Antibody binding at the Sm domain of zebrafish Enhancer of mRNA-decapping protein 3

This site on the Sm domain of Enhancer of mRNA-decapping protein 3, from Danio rerio, posed a problem of mixed chemistry. A tryptophan and several aliphatic side chains lay among aspartates, polar residues and exposed backbone, so a binder had to cover greasy surface without stranding groups that need water or a hydrogen-bond partner. All structures and binding effects described here were computed and would need checking by experiment.

Target sequence: MALDWVGNLVSIHCGPTLGVYQGEISSVDQTSQTISLRNPFHNGVKCTVPEVTFSAMDIKDLKILEIS

Starting antibody Fv: VH: EVTLKESGPALVKPTQTLTLTCTFSGFSLSEVLNGVGWIRQPPGKALEWLANILWDDTKAYNPSLKNRLTISKDTSKNQVVLTMTNMDPVDTATYYCARLHLLRDQVWGQGTMVTVSS VL: DIQMTQSPSSLSASVGDRVTITCLASEDIYNLLAWYQQKPGKAPKLLIYAADTLESGVPSRFSGSGSGTDYTLTISSLQPEDFATYYCQQTRSIRLTFGGGTKVEIK

Predicted complex (target, then binder):
Amino acid sequence: MALDWVGNLVSIHCGPTLGVYQGEISSVDQTSQTISLRNPFHNGVKCTVPEVTFSAMDIKDLKILEIS
Amino acid sequence: EVTLKESGPALVKPTQTLTLTCTFSGFSLSEVLNGVGWIRQPPGKALEWLANILWDDTKAYNPSLKNRLTISKDTSKNQVVLTMTNMDPVDTATYYCARLHLLRDQVWGQGTMVTVSS
Amino acid sequence: DIQMTQSPSSLSASVGDRVTITCLASEDIYNLLAWYQQKPGKAPKLLIYAADTLESGVPSRFSGSGSGTDYTLTISSLQPEDFATYYCQQTRSIRLTFGGGTKVEIK
Repeated sequence: MALDWVGNLVSIHCGPTLGVYQGEISSVDQTSQTISLRNPFHNGVKCTVPEVTFSAMDIKDLKILEIS
Repeated sequence: EVTLKESGPALVKPTQTLTLTCTFSGFSLSEVLNGVGWIRQPPGKALEWLANILWDDTKAYNPSLKNRLTISKDTSKNQVVLTMTNMDPVDTATYYCARLHLLRDQVWGQGTMVTVSS
Repeated sequence: DIQMTQSPSSLSASVGDRVTITCLASEDIYNLLAWYQQKPGKAPKLLIYAADTLESGVPSRFSGSGSGTDYTLTISSLQPEDFATYYCQQTRSIRLTFGGGTKVEIK
């Protein structure tokens, strides 16, 4: 089992107001403490932007989705 | 402030099982993105990763040591336990635990020396 | 697993020298690379994370650079306290791997 953070499909839970995003991790920036998702879905609906960036403070939970 | 401390026996006989405990403060393994890893270093040799456990109970092990390692956590006690079976004199090393975080720098414990001899 | 090839394995240098140590990853690690300094009998000390960000309290003569698979630690003017062994570590994968180390010795 190898978990390579960049490239994995994940679900990011941002709390009750912002809800849940899903997408592929495109970057992890430890200097700014951010994660970016490409091709994101928000609450099950495809986002119109190609990428969304989350700060560590926005992330209440993160789940790795195991799909090919 | 994040701190970690390794505890366990300083001397183990060949074939015995080593049990090491990492006790930490300043973070919890119930908090997202956190993990604890174990690294060892034989005297005069390079650093070698052993195992990790993450906040969601995901575990990973060094494949060269598979079937000898087991990692577990007790989130309520802020502890992580590593067991290593069938110890051999070549396993003599300093063993470190470290806080891993996807978005933050690693923080290491001071290490504990384990000698394996008859 | 991501292999880290660190070079050189050792080098001799004088105080004031510019020292360069390289790590090559077997695949892209997206700047998720740390550099450690270790002196005999001591735990490793984090110098640089995220490939190029200095840990607090680390002297500015240390710098990191690189991207993709190729990463470099540079000491711009070697000081007596810098004689140590240096390790790189990739953190892109949960299955962490270290470079083999570079021992920096007094010439």

Residues were numbered sequentially along each chain. At the start, the heavy-chain loops covered target W5, V28, I35, A56 and I59 to L62. Light-chain CDR-L3 followed target A2 to V6, and CDR-L2 faced the target loop bearing Q30 and T31. Each design was made from, and compared with, the baseline, meaning the highest-ranked sequence up to that point.

Design 1 combined light-chain R92->N and R95->P in CDR-L3 and scored far below the baseline. R92 had rested against target D4 and hydrogen-bonded to the backbone of W5 and V6, while R95 had touched target A2. No reliable pose emerged. Proline may have distorted the loop, but the edits were not separated, and both were dropped.

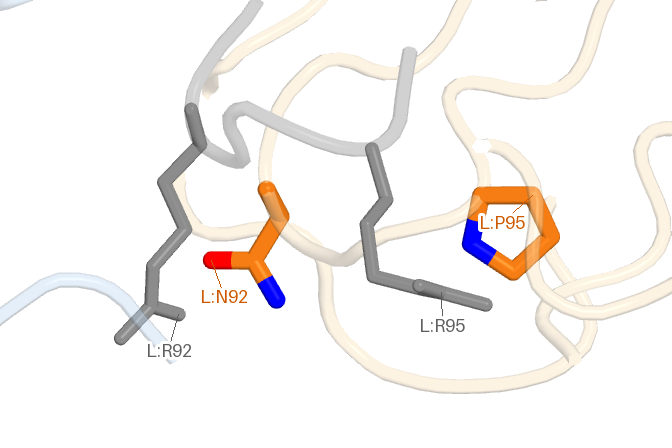
Light-chain R92->N and R95->P, with the old binder laid onto the new pose, old side chains in gray and new ones in orange; target residues, blue in close-ups, were too distant to draw. Only one of the repeated predictions is pictured each time, with dashes for its possible hydrogen bonds; the discussion ignores those that don't recur across predictions.

Design 2, heavy-chain R104->Q in CDR-H3 with light-chain T53->L in CDR-L2, was predicted to weaken binding greatly. R104 had only grazed target Q30 and Q33, whereas T53 had hydrogen-bonded to target T31. The pair removed a charge and a hydroxyl, but the complex was too uncertain to show which loss mattered. Neither edit was kept.

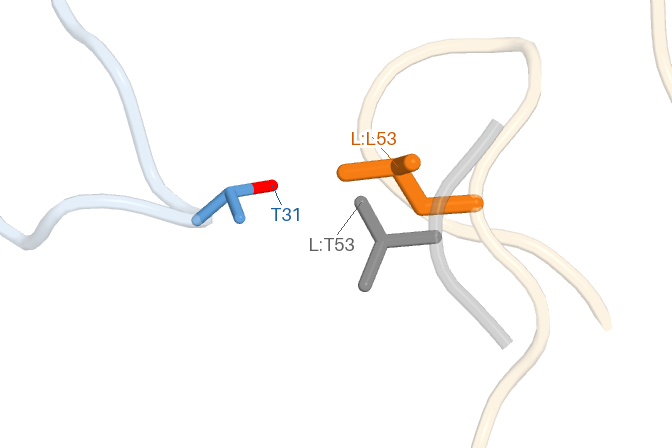
Light-chain T53->L beside target T31.

In design 3, heavy-chain W55->Y in CDR-H2 and light-chain L32->I in CDR-L1 were together predicted to be very harmful. W55 had lain against target W5 and L62, and L32 against target V28 and Q30. Both edits preserved chemical class while altering shape, which may have spoiled the fit, although there was no dependable pose to inspect. Both were discarded.

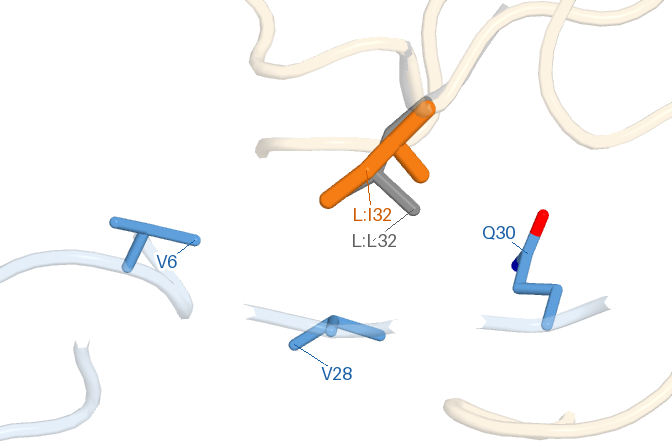
Light-chain L32->I with target V6, V28 and Q30.

Design 4 carried only heavy-chain L33->I, in CDR-H1, and scored far below the baseline. The leucine had contacted target L62, and with isoleucine the antibody could not be placed confidently. Moving the branch next to the backbone may have disturbed the loop, so leucine stayed.

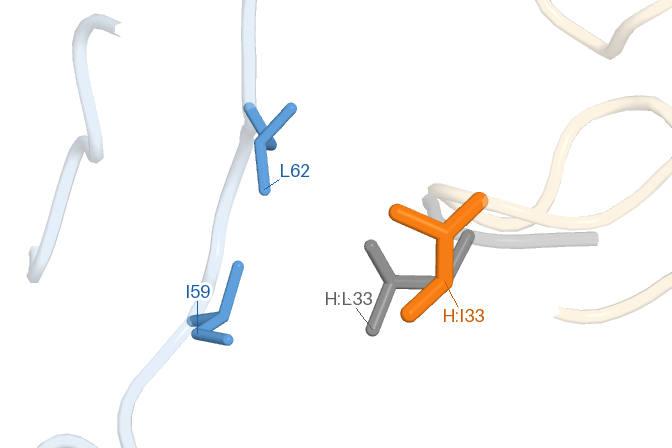
Heavy-chain L33->I near target I59 and L62.

Design 5 paired light-chain R92->Q and I94->L in CDR-L3 and was predicted to strengthen binding greatly. Q92 retained the contact with target D4 and the hydrogen bonds to the W5 and V6 backbone, and added packing against V6. L94 kept its backbone bond and packing with target L3 and also reached W5, while light-chain R95 gained contact with target L3. Closer packing around preserved backbone bonds was a plausible cause, though neither edit could be credited alone. Both entered the baseline.

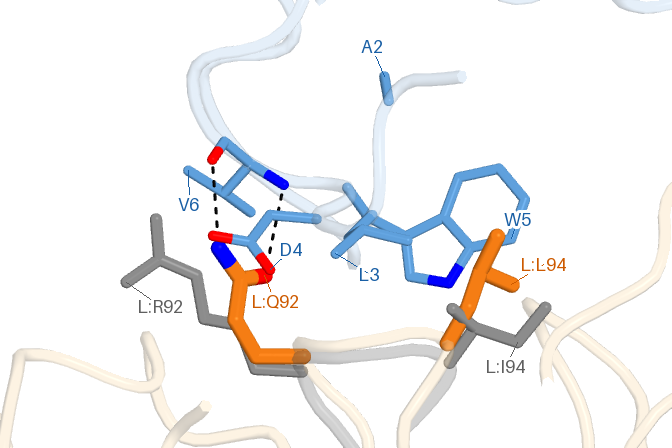
Light-chain R92->Q and I94->L along target A2 to V6.

Design 6, heavy-chain L54->I in CDR-H2, scored slightly above the baseline. The isoleucine largely gave up leucine's contact with target W5. Meanwhile heavy-chain W55 gained a hydrogen bond to the backbone of target L62, and heavy-chain L33 lost contact with that residue. The new bond may have just outweighed the lost packing. The edit was carried forward.

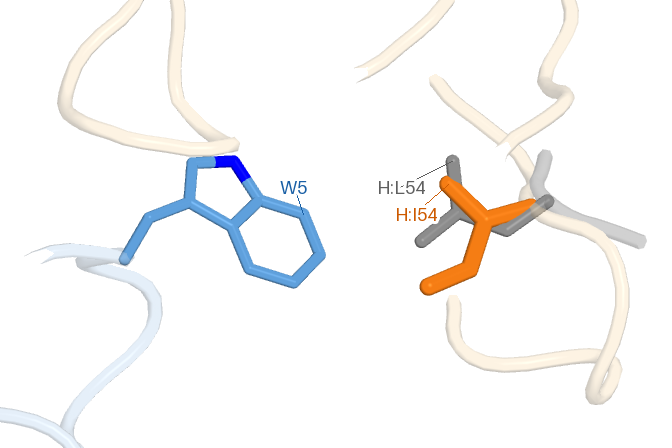
Heavy-chain L54->I next to target W5.

Light-chain T53->I, in design 7, was predicted to weaken binding slightly. The hydrogen bond to target T31 gave way to packing on Q30 and T31. Light-chain A50 gained packing and a backbone bond with target Q30, but light-chain L32 lost Q30, and heavy-chain L33 and L103 lost target I59 and T34, respectively. A hydroxyl seemed to suit this polar loop a little better, and threonine was retained.

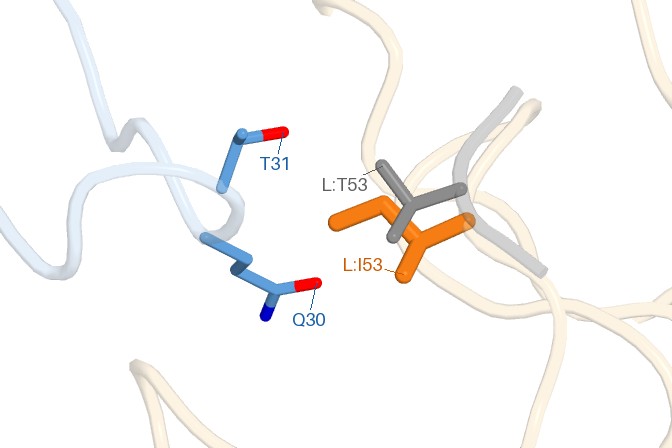
Light-chain T53->I facing target Q30 and T31.

Design 8 introduced light-chain A50->E in CDR-L2 and scored below the baseline. Alanine had scarcely reached target Q30 and T31. Glutamate hydrogen-bonded to both, but also brought its negative charge against target D29. In addition, target L62 lost its contact with heavy-chain V32 and its bond to heavy-chain W55. Repulsion and these losses probably cost more than the new bonds returned, and the edit was dropped.

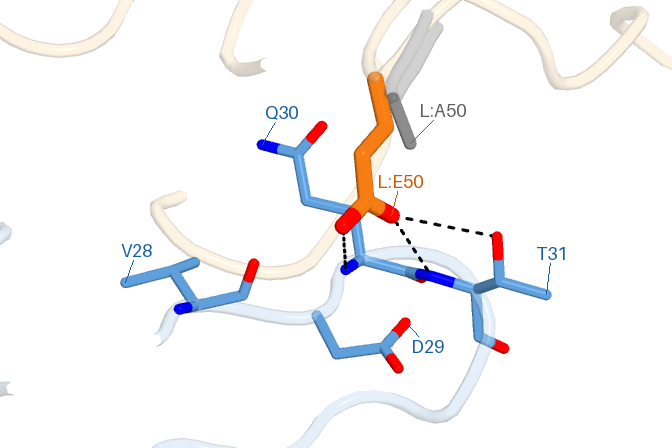
Light-chain A50->E with target V28, D29, Q30 and T31.

In design 9, light-chain L96->W in CDR-L3 was predicted to be helpful. Neither side chain touched the target consistently, so contacts did not explain the gain. This position commonly lies where the heavy and light chains meet, and a larger ring may have steadied the binding loops. W96 joined the baseline.

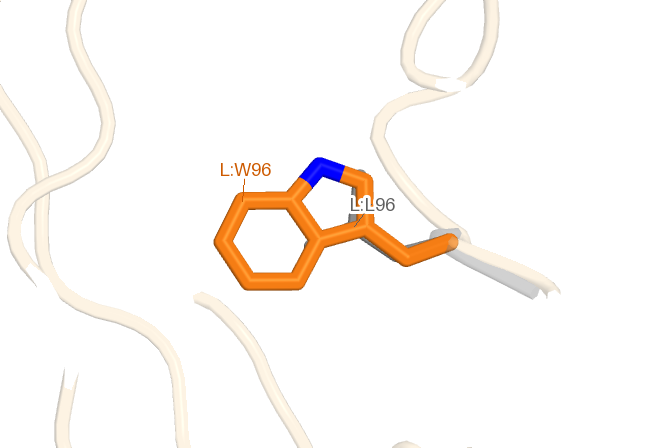
Light-chain L96->W, with no target residue near enough to draw.

Design 10, light-chain E27->V in CDR-L1, scored about level with the baseline. It removed a negative charge near target D4, and valine made no lasting contact. Heavy-chain A60 and light-chain L94 picked up target A2, and light-chain Q92 picked up target D4. However, light-chain S93 lost its hydrogen bond to D4, and L94 its packing on target L3. These shifts may have cancelled out, and the edit was not kept.

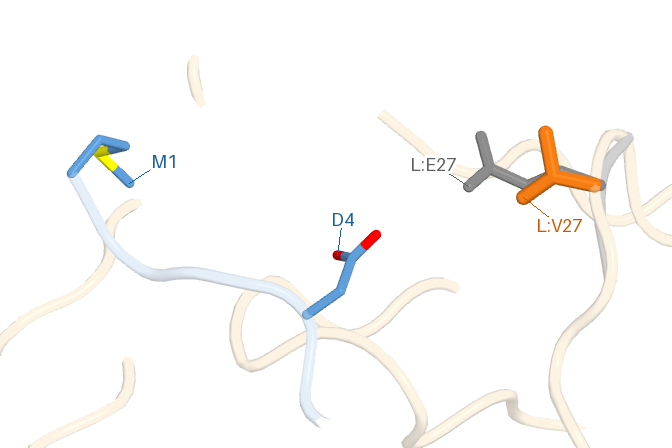
Light-chain E27->V near target M1 and D4.

With light-chain L32->W, design 11 was predicted to weaken binding sharply. The ring kept target V28 and traded Q30 for W5. Across the interface, heavy-chain V32 lost target I59 and K60, and heavy-chain L33 shifted from target I59 to L62. The added bulk may have pushed the target out of its seat against CDR-H1. Leucine remained.

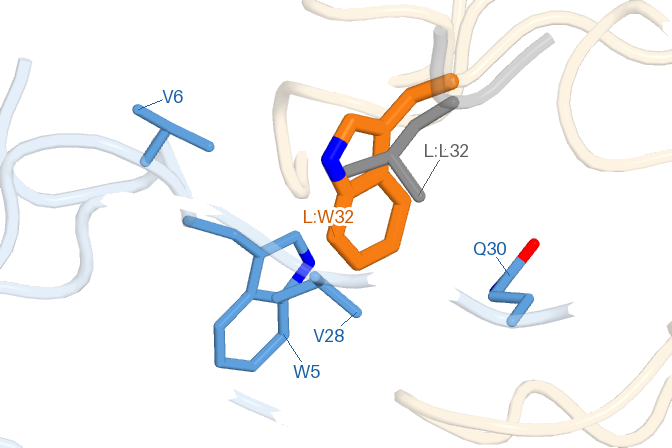
Light-chain L32->W among target W5, V6, V28 and Q30.

The edit in design 12, light-chain R95->Y, was predicted to be harmless but no real help. Tyrosine leaned on target L3 as arginine had, and light-chain Q92 gained contact with target D4. This suggested that the positive charge was dispensable here. The baseline was unchanged.

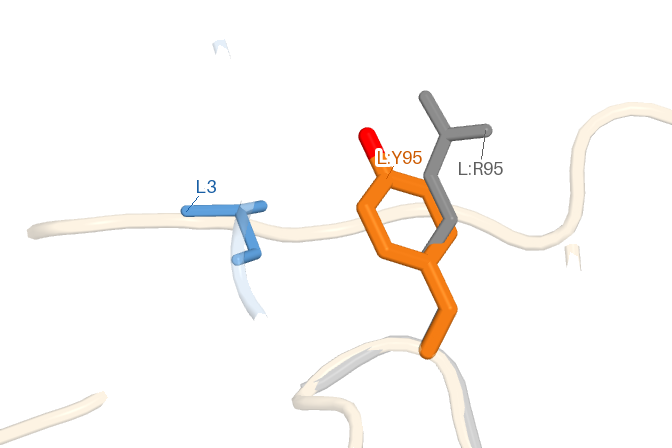
Light-chain R95->Y beside target L3.

Design 13 joined heavy-chain T58->L in CDR-H2 with light-chain Y49->H in the framework and scored about the same as the baseline. Leucine packed against target L3, which threonine had only brushed, while histidine gave up most of tyrosine's contact with target Q30. Elsewhere, packing was gained on target D4 and W5 and lost on I59 and K60, and light-chain S93 lost its bond to target D4. The edits could have been individually neutral or offsetting, and neither was adopted.

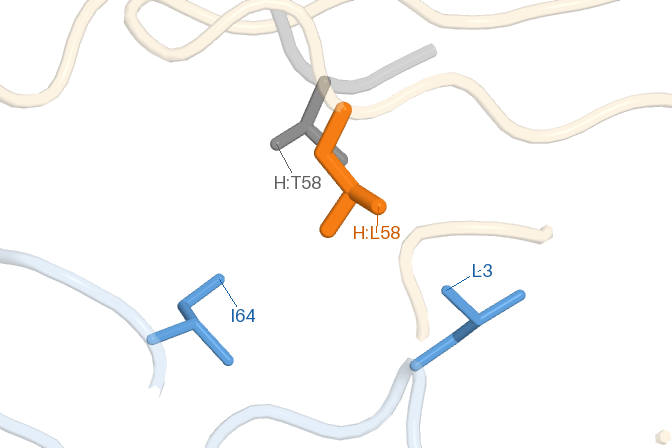
Heavy-chain T58->L with target L3 and I64.

Design 14, light-chain Q92->N, left predicted binding essentially unchanged and was not carried forward. Asparagine kept both hydrogen bonds to the backbone of target W5 and V6 but stopped packing on V6, while heavy-chain I54 gained contact with target W5. This tolerance made proline the likelier problem in design 1, although the surrounding sequence had since changed.

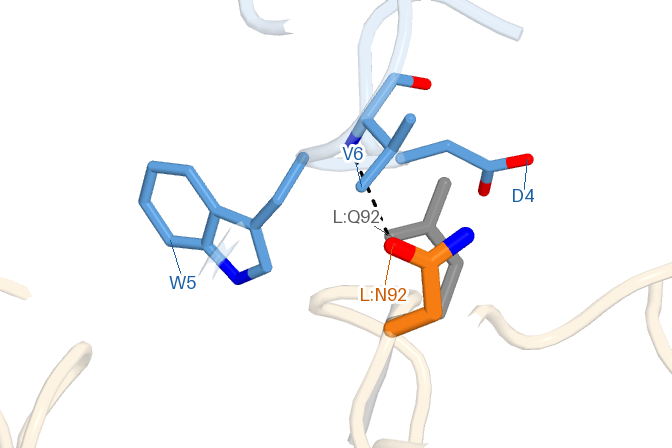
Light-chain Q92->N along target D4, W5 and V6.

The best overall was design 9, carrying heavy-chain L54->I and light-chain R92->Q, I94->L and L96->W. It scored far above the starting antibody, and its interface was predicted with confidence.

Final antibody Fv: VH: EVTLKESGPALVKPTQTLTLTCTFSGFSLSEVLNGVGWIRQPPGKALEWLANIIWDDTKAYNPSLKNRLTISKDTSKNQVVLTMTNMDPVDTATYYCARLHLLRDQVWGQGTMVTVSS VL: DIQMTQSPSSLSASVGDRVTITCLASEDIYNLLAWYQQKPGKAPKLLIYAADTLESGVPSRFSGSGSGTDYTLTISSLQPEDFATYYCQQTQSLRWTFGGGTKVEIK

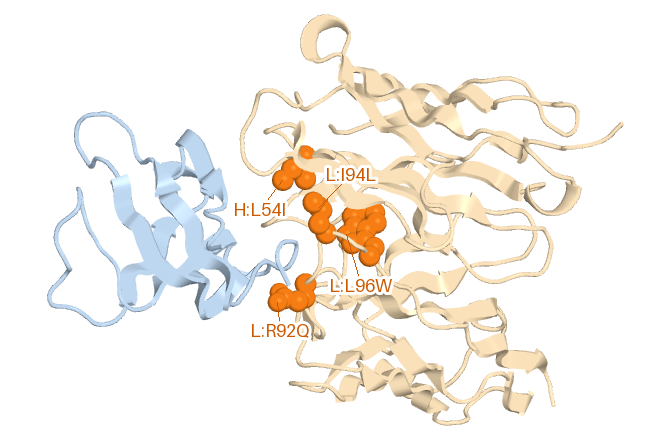
The final complex, with the target in pale blue, the antibody in pale orange and side chains that differ from the start as orange spheres.

Overall, the predictions favored a binder that paired with the backbone of target L3, W5 and V6 and packed closely around it. In CDR-L3, that meant a neutral amide at light-chain 92 together with leucine at 94, arginine or tyrosine at 95, and tryptophan at 96, away from direct contact. Heavy-chain V32, L33, W55, L102 and L103 supplied hydrophobic cover for target W5, V28, I35, A56, I59 and L62, although V32, L102 and L103 were never varied. Leucine was strongly preferred over isoleucine at heavy-chain 33 and over tryptophan at light-chain 32, while isoleucine had a slight edge at heavy-chain 54.

Facing the polar stretch from target D29 to T31, the predictions favored a small, uncharged residue at light-chain 50 and, mildly, threonine at light-chain 53. They argued against an acid beside target D29, extra bulk at light-chain 32, branching next to the backbone at heavy-chain 33 and, less certainly, proline at light-chain 95.